# An antibody Fv against a Brevibacillus helix-turn-helix protein

The target is the helix-turn-helix conjugative transposon-like domain-containing protein from Brevibacillus.

Target sequence: MTLIELIKKAKQHDTDAMIKICEKFEPKIRKEIAKAPNHLKEDLRQEIAKNIIEAVYRYDMKSIPDLFEYINSNKKRLG

Starting Fv, with heavy and light chains each numbered sequentially: VH: QVQLVQSGAEVKKPGASVKVSCKASGYNFTRYLLHWVRQAPGQRPEWMGWILPSLNVTKYSQKFQDRVNLTRDTSASTVFMELINLRFEDTAIYYCIRDGKTMPWGQGTLVTVSS VL: EIVLTQSPLSLPVTLGQPASISCRSSQDLLSSSGNVYLNWFQQRPGQSPRRLIYKISNRDSGVPDRFSGSGSGTDFTLRISRVEAEDIGVYYCMQSNLLFITFGQGTRLEIK

Co-folded model of the target and the binder:
Amino acid sequence: MTLIELIKKAKQHDTDAMIKICEKFEPKIRKEIAKAPNHLKEDLRQEIAKNIIEAVYRYDMKSIPDLFEYINSNKKRLG
Amino acid sequence: QVQLVQSGAEVKKPGASVKVSCKASGYNFTRYLLHWVRQAPGQRPEWMGWILPSLNVTKYSQKFQDRVNLTRDTSASTVFMELINLRFEDTAIYYCIRDGKTMPWGQGTLVTVSS
Amino acid sequence: EIVLTQSPLSLPVTLGQPASISCRSSQDLLSSSGNVYLNWFQQRPGQSPRRLIYKISNRDSGVPDRFSGSGSGTDFTLRISRVEAEDIGVYYCMQSNLLFITFGQGTRLEIK
């Protein structure tokens, strides 16, 4: 199932599709959390996953190819 | 059948905390968003937040974000809602709700804040 | 923020007569998916809310066909074609569009 198809399903409250989207971002999530101190890694992982979930709900379907760029522009750094 | 069974009624004093449980059965617990909503006497229901148990991700309403904490115990198929620093206006029935096509509600948990 | 405004807030009705409840949204509820997640709930005295209608007009399982929903844009209506004694309670519209849930004020249905 393509990322576009998963996003369409997730926007219709298909939580399983949302989980699969987060799984597709897993390599990028691991890269981002690797930069954080060990005791903050889980908090950062949760914040990144929350940002992905929010971006999918707000993301314009016409702009799907830029989804990761949108997520990065809205990301908050863990302090 | 899908069931959400909540813990029993609680009486608390102002300043205390309450932790309400919601035990899920009849479906794959980790794969569905769970909301928490409360309803004070004579008032409309009020959304407090959601948790996605598989990812342990939460979102809180701005009103409650400093006082509410949603957690889960995957092995027990249970979500917990903790509300701290209780006030008289927190007296309400608290409900867990599974998001999705059918959207079932738990039976509700009355929390009474009284001195 | 999305605000849902119901009218009337109190609705006395004679048994066997129709009833209509209006719900207005402060903004268009059309989501980026093309769906409108506008729902109707019934709360009988002393009970938890029960969903009647989802996505404007779809009846939930076990909901009598005397209940119907309609609307578009910002204006939505719940209609009961023939009110029965068991219909006494409070009716809420609710939106579940994206990340949060909002309820209307409620409409108290009473038998005159």
């Amino acid at each position: 199932m393509t990322l576009i198809e998963l996003i369409k399903k997730a926007k219709q409250h298909d939580t399983d599709a949302m989980i699969k989207i987060c799984e597709k971002f897993e390599p990028k999530i691991r890269k981002e959390i690797a930069k954080a101190p060990n005791h903050l890694k889980e908090d950062l992982r949760q914040e990144i996953a929350k940002n992905i979930i929010e971006a999918v709900y707000r993301y314009d379907m016409k702009s799907i190819p830029d989804l990761f760029e949108y997520i990065n522009s809205n990301k908050k750094r863990l302090g | 059948q899908v069931q959400l069974v909540q813990s029993g009624a609680e009486v608390k004093k102002p300043g205390a905390s309450v932790k309400v449980s919601c035990k899920a059965s009849g479906y794959n617990f980790t794969r569905y968003l769970l909301h928490w909503v409360r309803q004070a006497p004579g008032q409309r229901p009020e959304w407090m937040g959601w948790i996605l148990p598989s990812l342990n991700v939460t979102k809180y309403s701005q009103k409650f974000q400093d006082r509410v904490n949603l957690t889960r115990d995957t092995s027990a198929s249970t979500v917990f809602m903790e509300l701290i620093n209780l006030r008289f206006e927190d007296t309400a029935i608290y409900y867990c709700i599974r998001d999705g096509k059918t959207m079932p509600w738990g039976q509700g948990t009355l929390v009474t804040v009284s001195s | 923020e999305i605000v849902l405004t119901q009218s009337p807030l109190s609705l006395p009705v004679t048994l066997g007569q129709p009833a209509s409840i209006s719900c207005r949204s402060s903004q268009d509820l059309l989501s980026s998916s093309g769906n409108v997640y506008l729902n109707w709930f019934q709360q009988r005295p002393g009970q938890s809310p029960r969903r009647l209608i989802y996505k404007i007009s779809n009846r939930d399982s076990g909901v009598p066909d005397r209940f119907s929903g309609s609307g578009s844009g910002t204006d939505f209506t719940l209609r009961i074609s023939r009110v029965e004694a068991e219909d006494i309670g409070v009716y809420y519209c609710m939106q579940s569009n994206l990340l949060f849930i909002t309820f209307g004020q409620g409409t108290r249905l009473e038998i005159k």

All structures and binding outcomes here are computed predictions, with nothing measured at the bench.

## Heavy Leu52 and light CDR1

The first candidate combines heavy p.Leu52Asp with light p.Tyr37Gln. The leucine rests against target Thr15 and Ile19, while the tyrosine lies along target Gln12 and His13 and hydrogen-bonds to the Lys11 backbone. Predicted recognition is poorer than in the starting design, which remains the baseline. The model cannot place this variant reliably. Burying a carboxylate and removing a ring could each be costly.

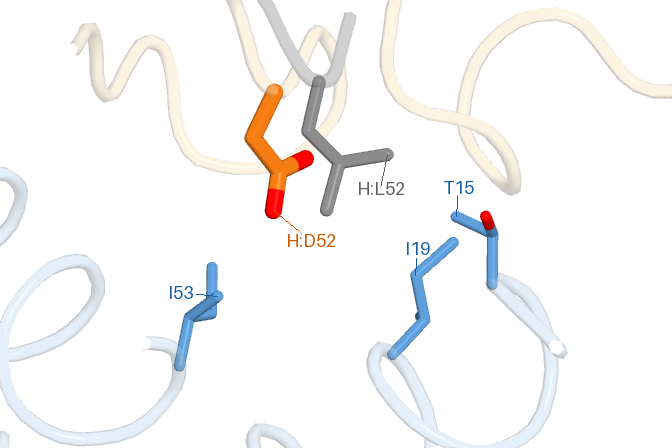
Heavy p.Leu52Asp is laid onto the earlier pose, with the old side chain gray, the new one orange, and target Thr15, Ile19 and Ile53 blue. Each close-up shows one of several predicted models, with close polar atoms joined by dashes; only those that persist from model to model count as bonds in the text.

Next, heavy p.Leu52Tyr comes with heavy p.Leu33Ser, which replaces a leucine that only grazes target Thr15. The modelled interface is plausibly less stable, and its geometry is uncertain. Tyrosine may be too bulky for the spot Leu52 fills beside target Thr15 and Ile19, or serine may leave a gap.

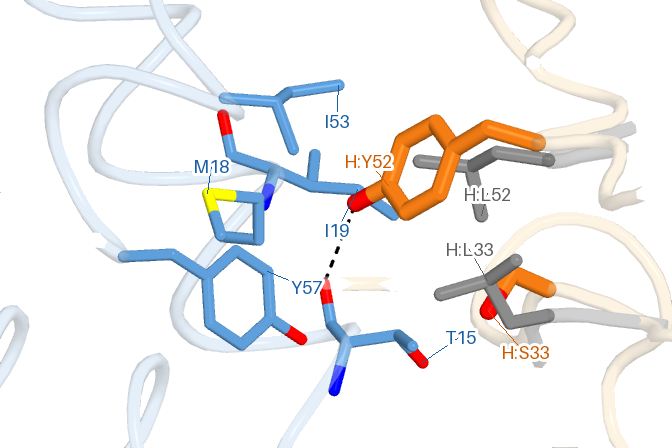
Heavy p.Leu52Tyr and p.Leu33Ser appear with target Thr15, Met18, Ile19, Ile53 and Tyr57.

Light p.Ser32Asp changes a serine that hydrogen-bonds to target Lys11. Carrying it, the binder forms a stronger predicted interaction and becomes the baseline. The aspartate makes a salt bridge to Lys11, which probably outweighs the cost of lying against the like-charged target Asp60.

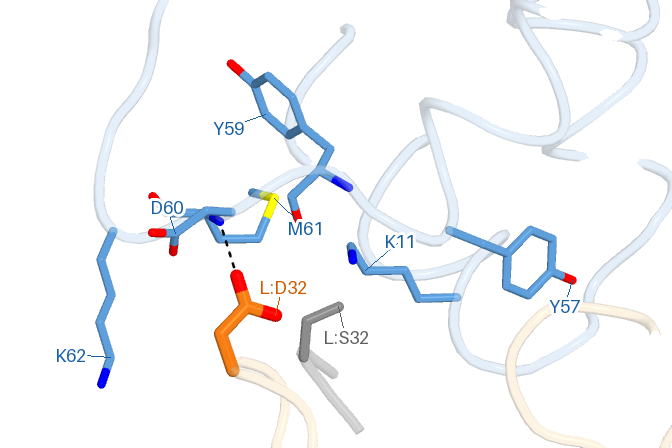
Light p.Ser32Asp is shown among target Lys11, Tyr57, Asp60 and Met61.

## The heavy loops and the patch around target His13

The next candidate carries heavy p.Leu33Thr, heavy p.Val57Lys and light p.Tyr37Gln. The leucine skims target Thr15 and the valine leans on target Lys50. The tyrosine covers target Gln12 and His13, bonding in this baseline to the Gln12 backbone. Predicted binding is severely impaired. No dependable structure emerges, but repulsion between the two lysines and loss of the ring are both reasonable suspects.

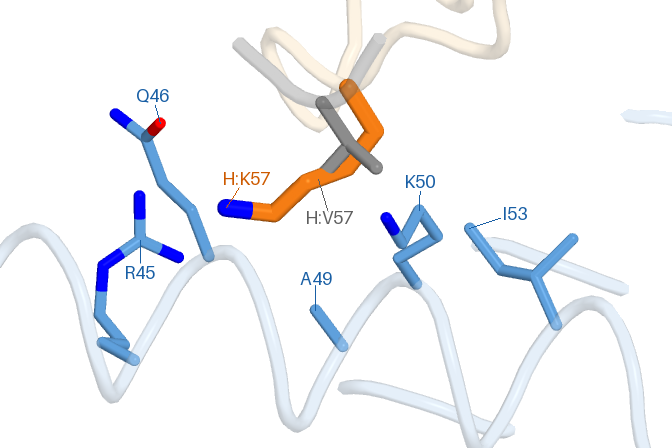
Heavy p.Val57Lys is superimposed on the earlier pose near target Arg45, Ala49, Lys50 and Ile53.

Heavy p.Arg31Val, p.Leu55Phe and p.Asp99Gly come together. The arginine pairs with target Asp16 and lies on Ile19, the leucine meets target Cys22 and makes a backbone hydrogen bond to Arg45, and the aspartate hydrogen-bonds to target His13. With these in place, the Fv is expected to bind far worse, and it finds no clear pose. Neither valine nor glycine can replace the polar contacts removed, which may explain the drop, although the phenylalanine could contribute.

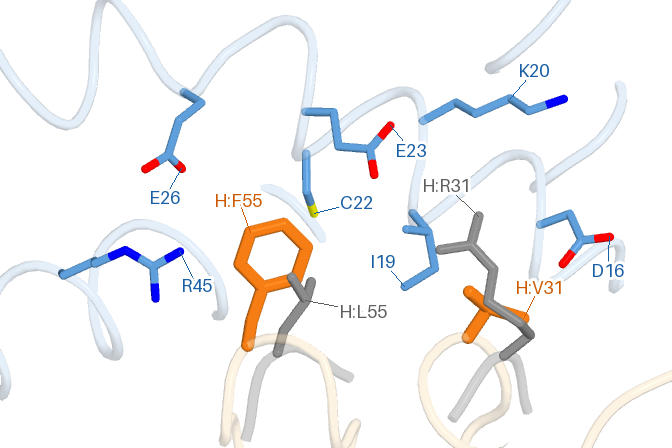
Heavy p.Leu55Phe and p.Arg31Val are drawn with target Asp16, Ile19, Cys22 and Arg45.

Heavy p.Leu52Ser and p.Val57Leu shrink the side chain on target Thr15 and Ile19 and enlarge the one on target Lys50. The upshot is much worse predicted binding, with no trustworthy geometry. Aspartate, tyrosine and serine at heavy 52 have now all appeared in poorer candidates. That suggests leucine suits this surface, though each came with another mutation.

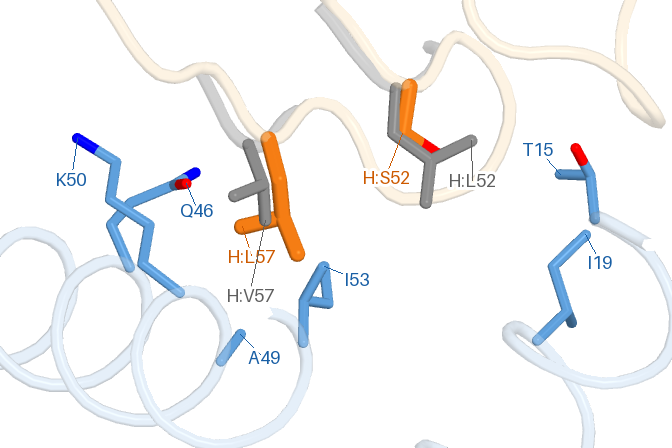
Heavy p.Val57Leu and p.Leu52Ser appear beside target Thr15, Ile19, Lys50 and Ile53.

Heavy p.Asn56Thr, heavy p.Val57Thr and light p.Ser33Asn alter residues that, respectively, brush target Gln46, rest on Lys50 and just reach Lys11. Computed recognition is far poorer than in the baseline. The pose is unresolved, and those modest original contacts do not explain so large a loss.

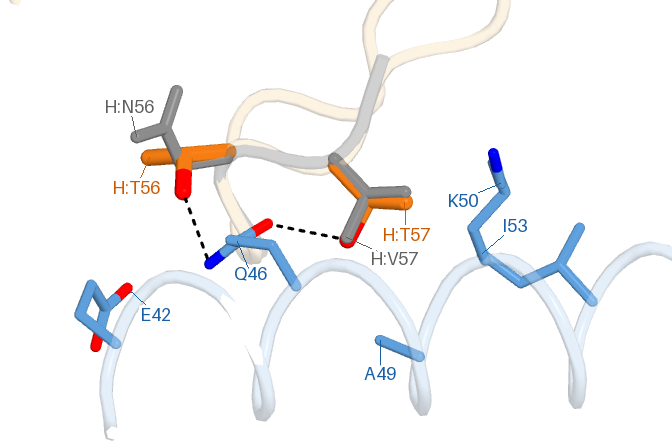
Heavy p.Val57Thr and p.Asn56Thr are shown with target Glu42, Gln46, Ala49 and Lys50.

Heavy p.Val57Asp replaces the valine against target Lys50, and light p.Leu99Met the leucine against target Tyr57. The interface is predicted to be much less stable, and the model settles on no arrangement. An aspartate near lysine looks attractive, but if this position faces the lysine's hydrocarbon stem, the charge would shed water without gaining a partner. Methionine may also fit Tyr57 less well.

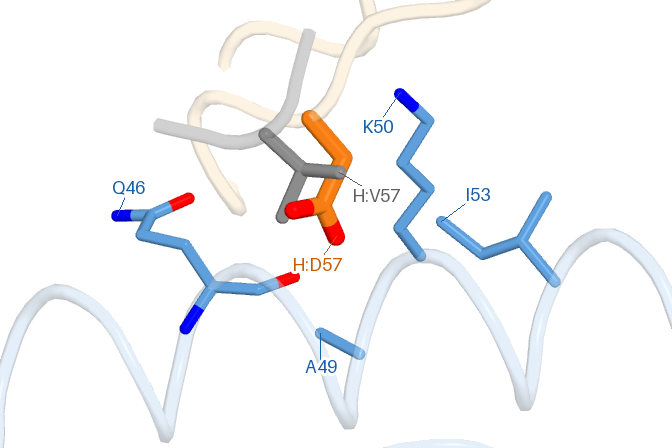
Heavy p.Val57Asp is drawn near target Gln46, Ala49, Lys50 and Ile53.

Heavy p.Leu55Arg changes the leucine on target Cys22, while light p.Tyr37Phe removes the hydroxyl from the tyrosine bonded to the target Gln12 backbone. Carrying both, the binder forms a far weaker predicted interaction. A long, charged side chain may suit the nonpolar Cys22 patch badly, but without a credible pose or single mutants the effects cannot be separated.

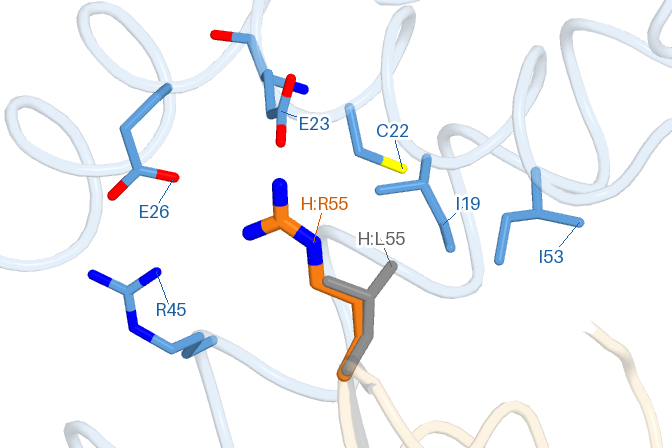
Heavy p.Leu55Arg appears with target Ile19, Cys22, Glu23, Glu26 and Arg45.

Light p.Asn35Ser and p.Ser96Arg follow. The asparagine is at the edge of contact with target Gln12, and the serine's backbone hydrogen-bonds to target His13. Modelled binding is impaired and the placement is uncertain. A backbone bond can in principle survive a substitution, so crowding by the arginine is one possible cause.

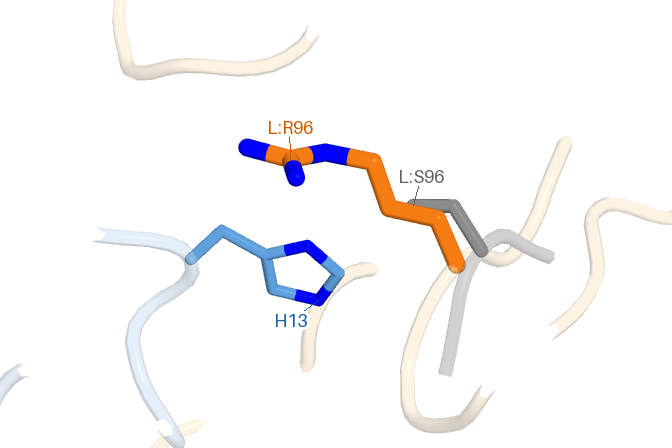
Light p.Ser96Arg is shown next to target His13.

Heavy p.Arg31Phe replaces the partner of target Asp16, and light p.Tyr37Leu the ring over target Gln12 and His13. With this pair in place, the Fv is predicted to bind far worse. There is no firm structure to inspect, but losing either the salt bridge or the flat aromatic face could account for it.

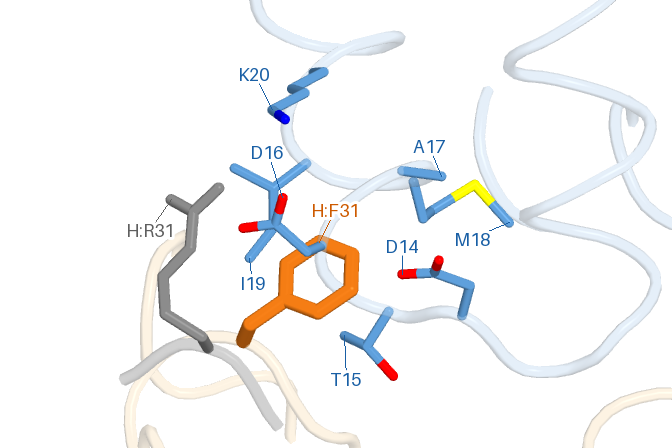
Heavy p.Arg31Phe is overlaid on the earlier pose beside target Thr15, Asp16, Ile19 and Lys20.

Heavy p.Leu33Val and p.Gly100Ser affect residues in glancing contact with target Thr15 and His13, respectively. Here the prediction is worse binding, with an ill-defined pose. The contacts offer little explanation, though replacing glycine or adding a β-branched residue can change a loop's shape.

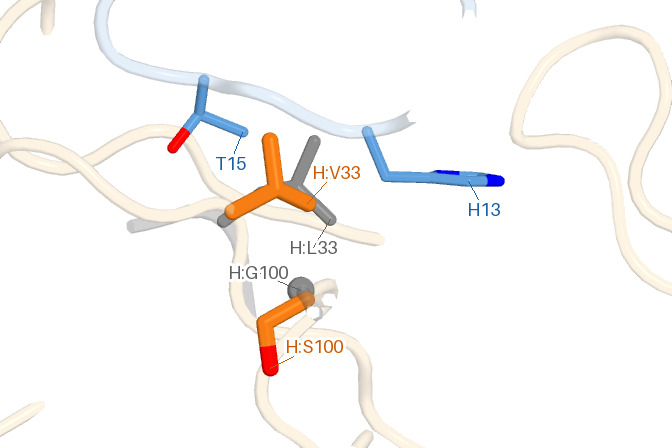
Heavy p.Leu33Val and p.Gly100Ser are drawn with target His13 and Thr15.

Heavy p.Arg31Leu, on its own, replaces the arginine that engages target Asp16 and Ile19. Predicted recognition is far poorer, so the baseline still carries only light p.Ser32Asp. Although the complex cannot be modelled with confidence, this loss belongs to one position. Leucine could supply hydrocarbon for Ile19 but offers nothing to Asp16, which points to the salt bridge and fits the valine and phenylalanine results.

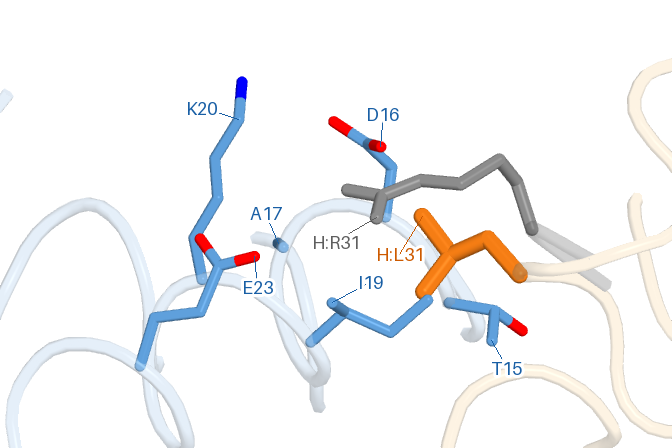
Heavy p.Arg31Leu is placed on the earlier pose near target Asp16, Ile19, Lys20 and Glu23.

## Heavy CDR2 and the light chain at target Gln12

Heavy p.Ser54Lys is paired with light p.Asn35Ser, at positions that scarcely reach target Ile19 and Gln12, respectively. The modelled interface is plausibly more stable, and both mutations enter the baseline. The lysine now lies against Ile19, presumably through its methylene chain, and the heavy Asn56 backbone gains a hydrogen bond to target Gln46. Light Ser35 stays marginal. The contacts thus point toward the lysine, but it is never tested alone.

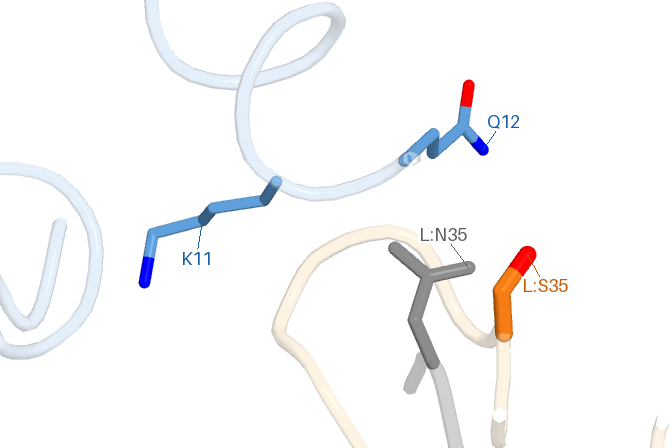
Light p.Asn35Ser appears beside target Lys11 and Gln12.

Heavy p.Thr58Ile changes a threonine that grazes target Lys50. Carrying it, the binder forms a predicted interaction that roughly matches the baseline's, and the mutation is not kept. Isoleucine is just as peripheral, which probably explains the indifference, although neighbouring heavy Val57 picks up target Ile53.

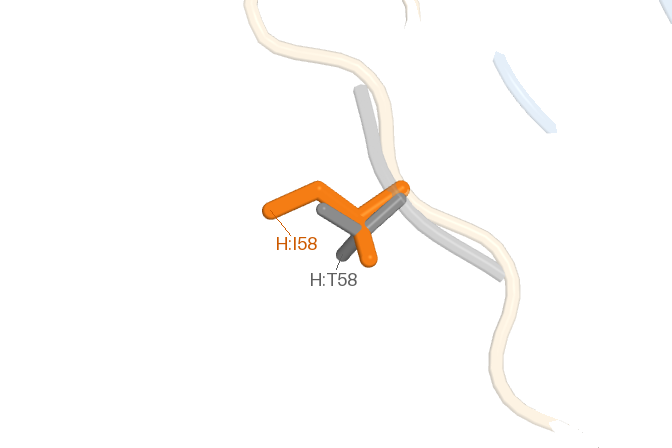
Heavy p.Thr58Ile is shown with no target residue close enough to draw.

Heavy p.Val57Thr now joins light p.Tyr37Phe and light p.Ser96Asp. The valine sits on target Ala49 and Lys50, the tyrosine covers target Gln12 and His13 and bonds to the Gln12 backbone, and the serine's backbone bonds to His13. Predicted binding is improved, and all three are carried forward.

Threonine keeps the valine's contacts and adds target Ile53, phenylalanine keeps the ring packing, and aspartate rests against His13. The old hydrogen bonds at both light positions disappear, as does the one from heavy Asn56. Meanwhile light Lys55 hydrogen-bonds to target Gln12, and light Leu98 and Leu99 reach target His13 and Arg58, respectively. The gain may come from this broad repacking. The threonine and phenylalanine each appeared in a much poorer candidate earlier, so those losses probably reflect their companion mutations or the background.

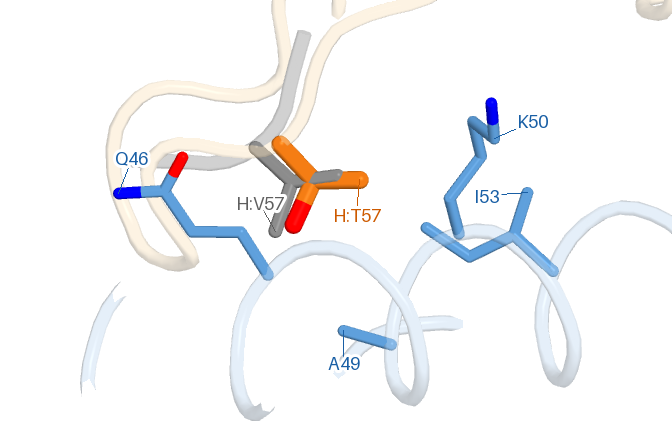
Heavy p.Val57Thr is drawn with target Gln46, Ala49, Lys50 and Ile53.

## Around target Thr15, Tyr57 and Lys11

Heavy p.Leu33Tyr comes with heavy p.Thr58Ile. The leucine only brushes target Thr15 and Tyr57, and the threonine target Lys50. With both in place, the Fv is expected to bind about the same, and the baseline stands. The tyrosine fits against Thr15 and Tyr57 and hydrogen-bonds to the latter, while the isoleucine stays at the fringe. Light Asp32 recovers its salt bridge to target Lys11, which had lapsed, and light Ser33 bonds to target Gln12. The contacts do not explain why these additions bring no net gain.

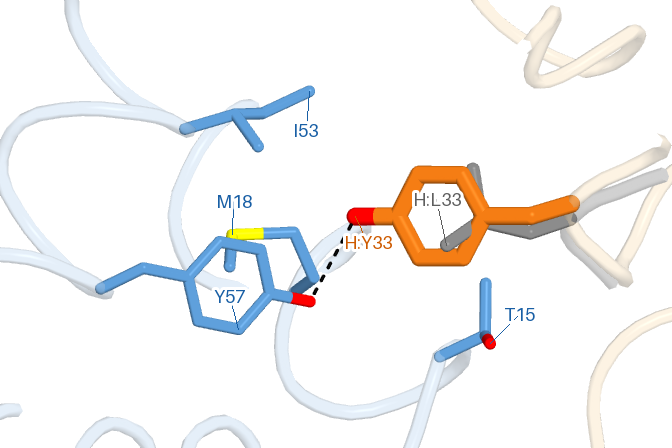
Heavy p.Leu33Tyr appears among target Thr15, Met18, Ile53 and Tyr57.

Heavy p.Leu33Tyr, replacing the same loosely engaged leucine, is then paired with light p.Ser31Asn, where the serine has no consistent target contact. This variant comes out with better predicted binding and becomes the baseline. The tyrosine repeats its contacts, and the asparagine hydrogen-bonds to the backbone of target Lys11, with which light Asp32 now both packs and pairs. Against that, heavy Leu52 leaves target Ile19, light Lys55 loses target Gln12, and heavy Lys59 nears the like-charged target Arg58. Comparison with the previous candidate suggests that the asparagine helps secure light CDR1, though it may need the tyrosine alongside it.

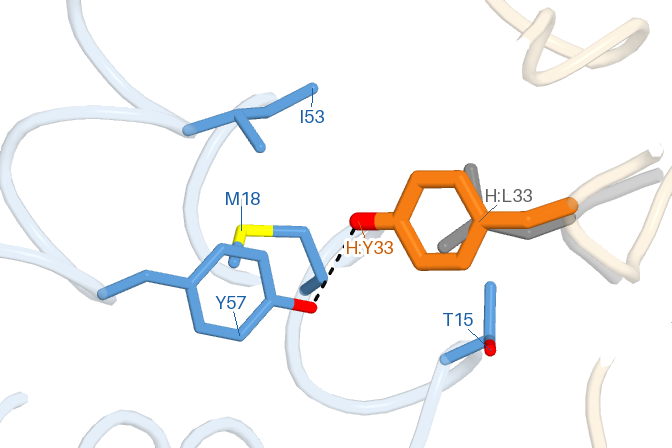
Heavy p.Leu33Tyr is shown in this candidate with target Thr15, Met18, Ile53 and Tyr57.

## The whole interface

That candidate is the best overall, with a confidently modelled interface and far better predicted binding than the start. It carries heavy p.Leu33Tyr, p.Ser54Lys and p.Val57Thr, and light p.Ser31Asn, p.Ser32Asp, p.Asn35Ser, p.Tyr37Phe and p.Ser96Asp.

Final Fv: VH: QVQLVQSGAEVKKPGASVKVSCKASGYNFTRYYLHWVRQAPGQRPEWMGWILPKLNTTKYSQKFQDRVNLTRDTSASTVFMELINLRFEDTAIYYCIRDGKTMPWGQGTLVTVSS VL: EIVLTQSPLSLPVTLGQPASISCRSSQDLLNDSGSVFLNWFQQRPGQSPRRLIYKISNRDSGVPDRFSGSGSGTDFTLRISRVEAEDIGVYYCMQDNLLFITFGQGTRLEIK

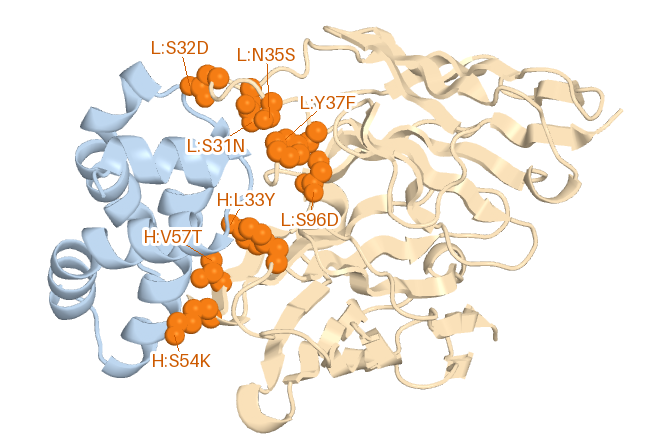
The final complex has the target pale blue and the binder pale orange, with side chains that differ from the start as orange spheres.

The predictions favor complementary charges around a largely nonpolar centre. The clearest evidence, from single mutations, supports arginine at heavy 31 for target Asp16 and aspartate at light 32 for target Lys11. Heavy Lys59 also pairs with target Glu54, though it is never varied. In the centre, heavy Trp50, Leu52 and Leu55 cover target Ile53, Thr15 and Cys22, respectively, while light Leu98, light Leu99 and heavy Tyr33 gather around target Tyr57.

With less certainty, because the mutations come in groups, the predictions favor a long side chain at heavy 54 for target Ile19 and a compact, uncharged, β-branched one at heavy 57 for target Ala49 and Lys50. On the light chain they favor an aromatic ring at 37, with or without its hydroxyl, and small polar residues at 31, 33 and 35 to hydrogen-bond with target Lys11 and Gln12.

They argue most directly against trading heavy Arg31 for a hydrophobic residue. More tentatively, they disfavor replacing heavy Leu52, Leu55 or Asp99, shrinking heavy 33, adding charge or bulk at heavy 57, removing the ring at light 37, and putting arginine at light 96.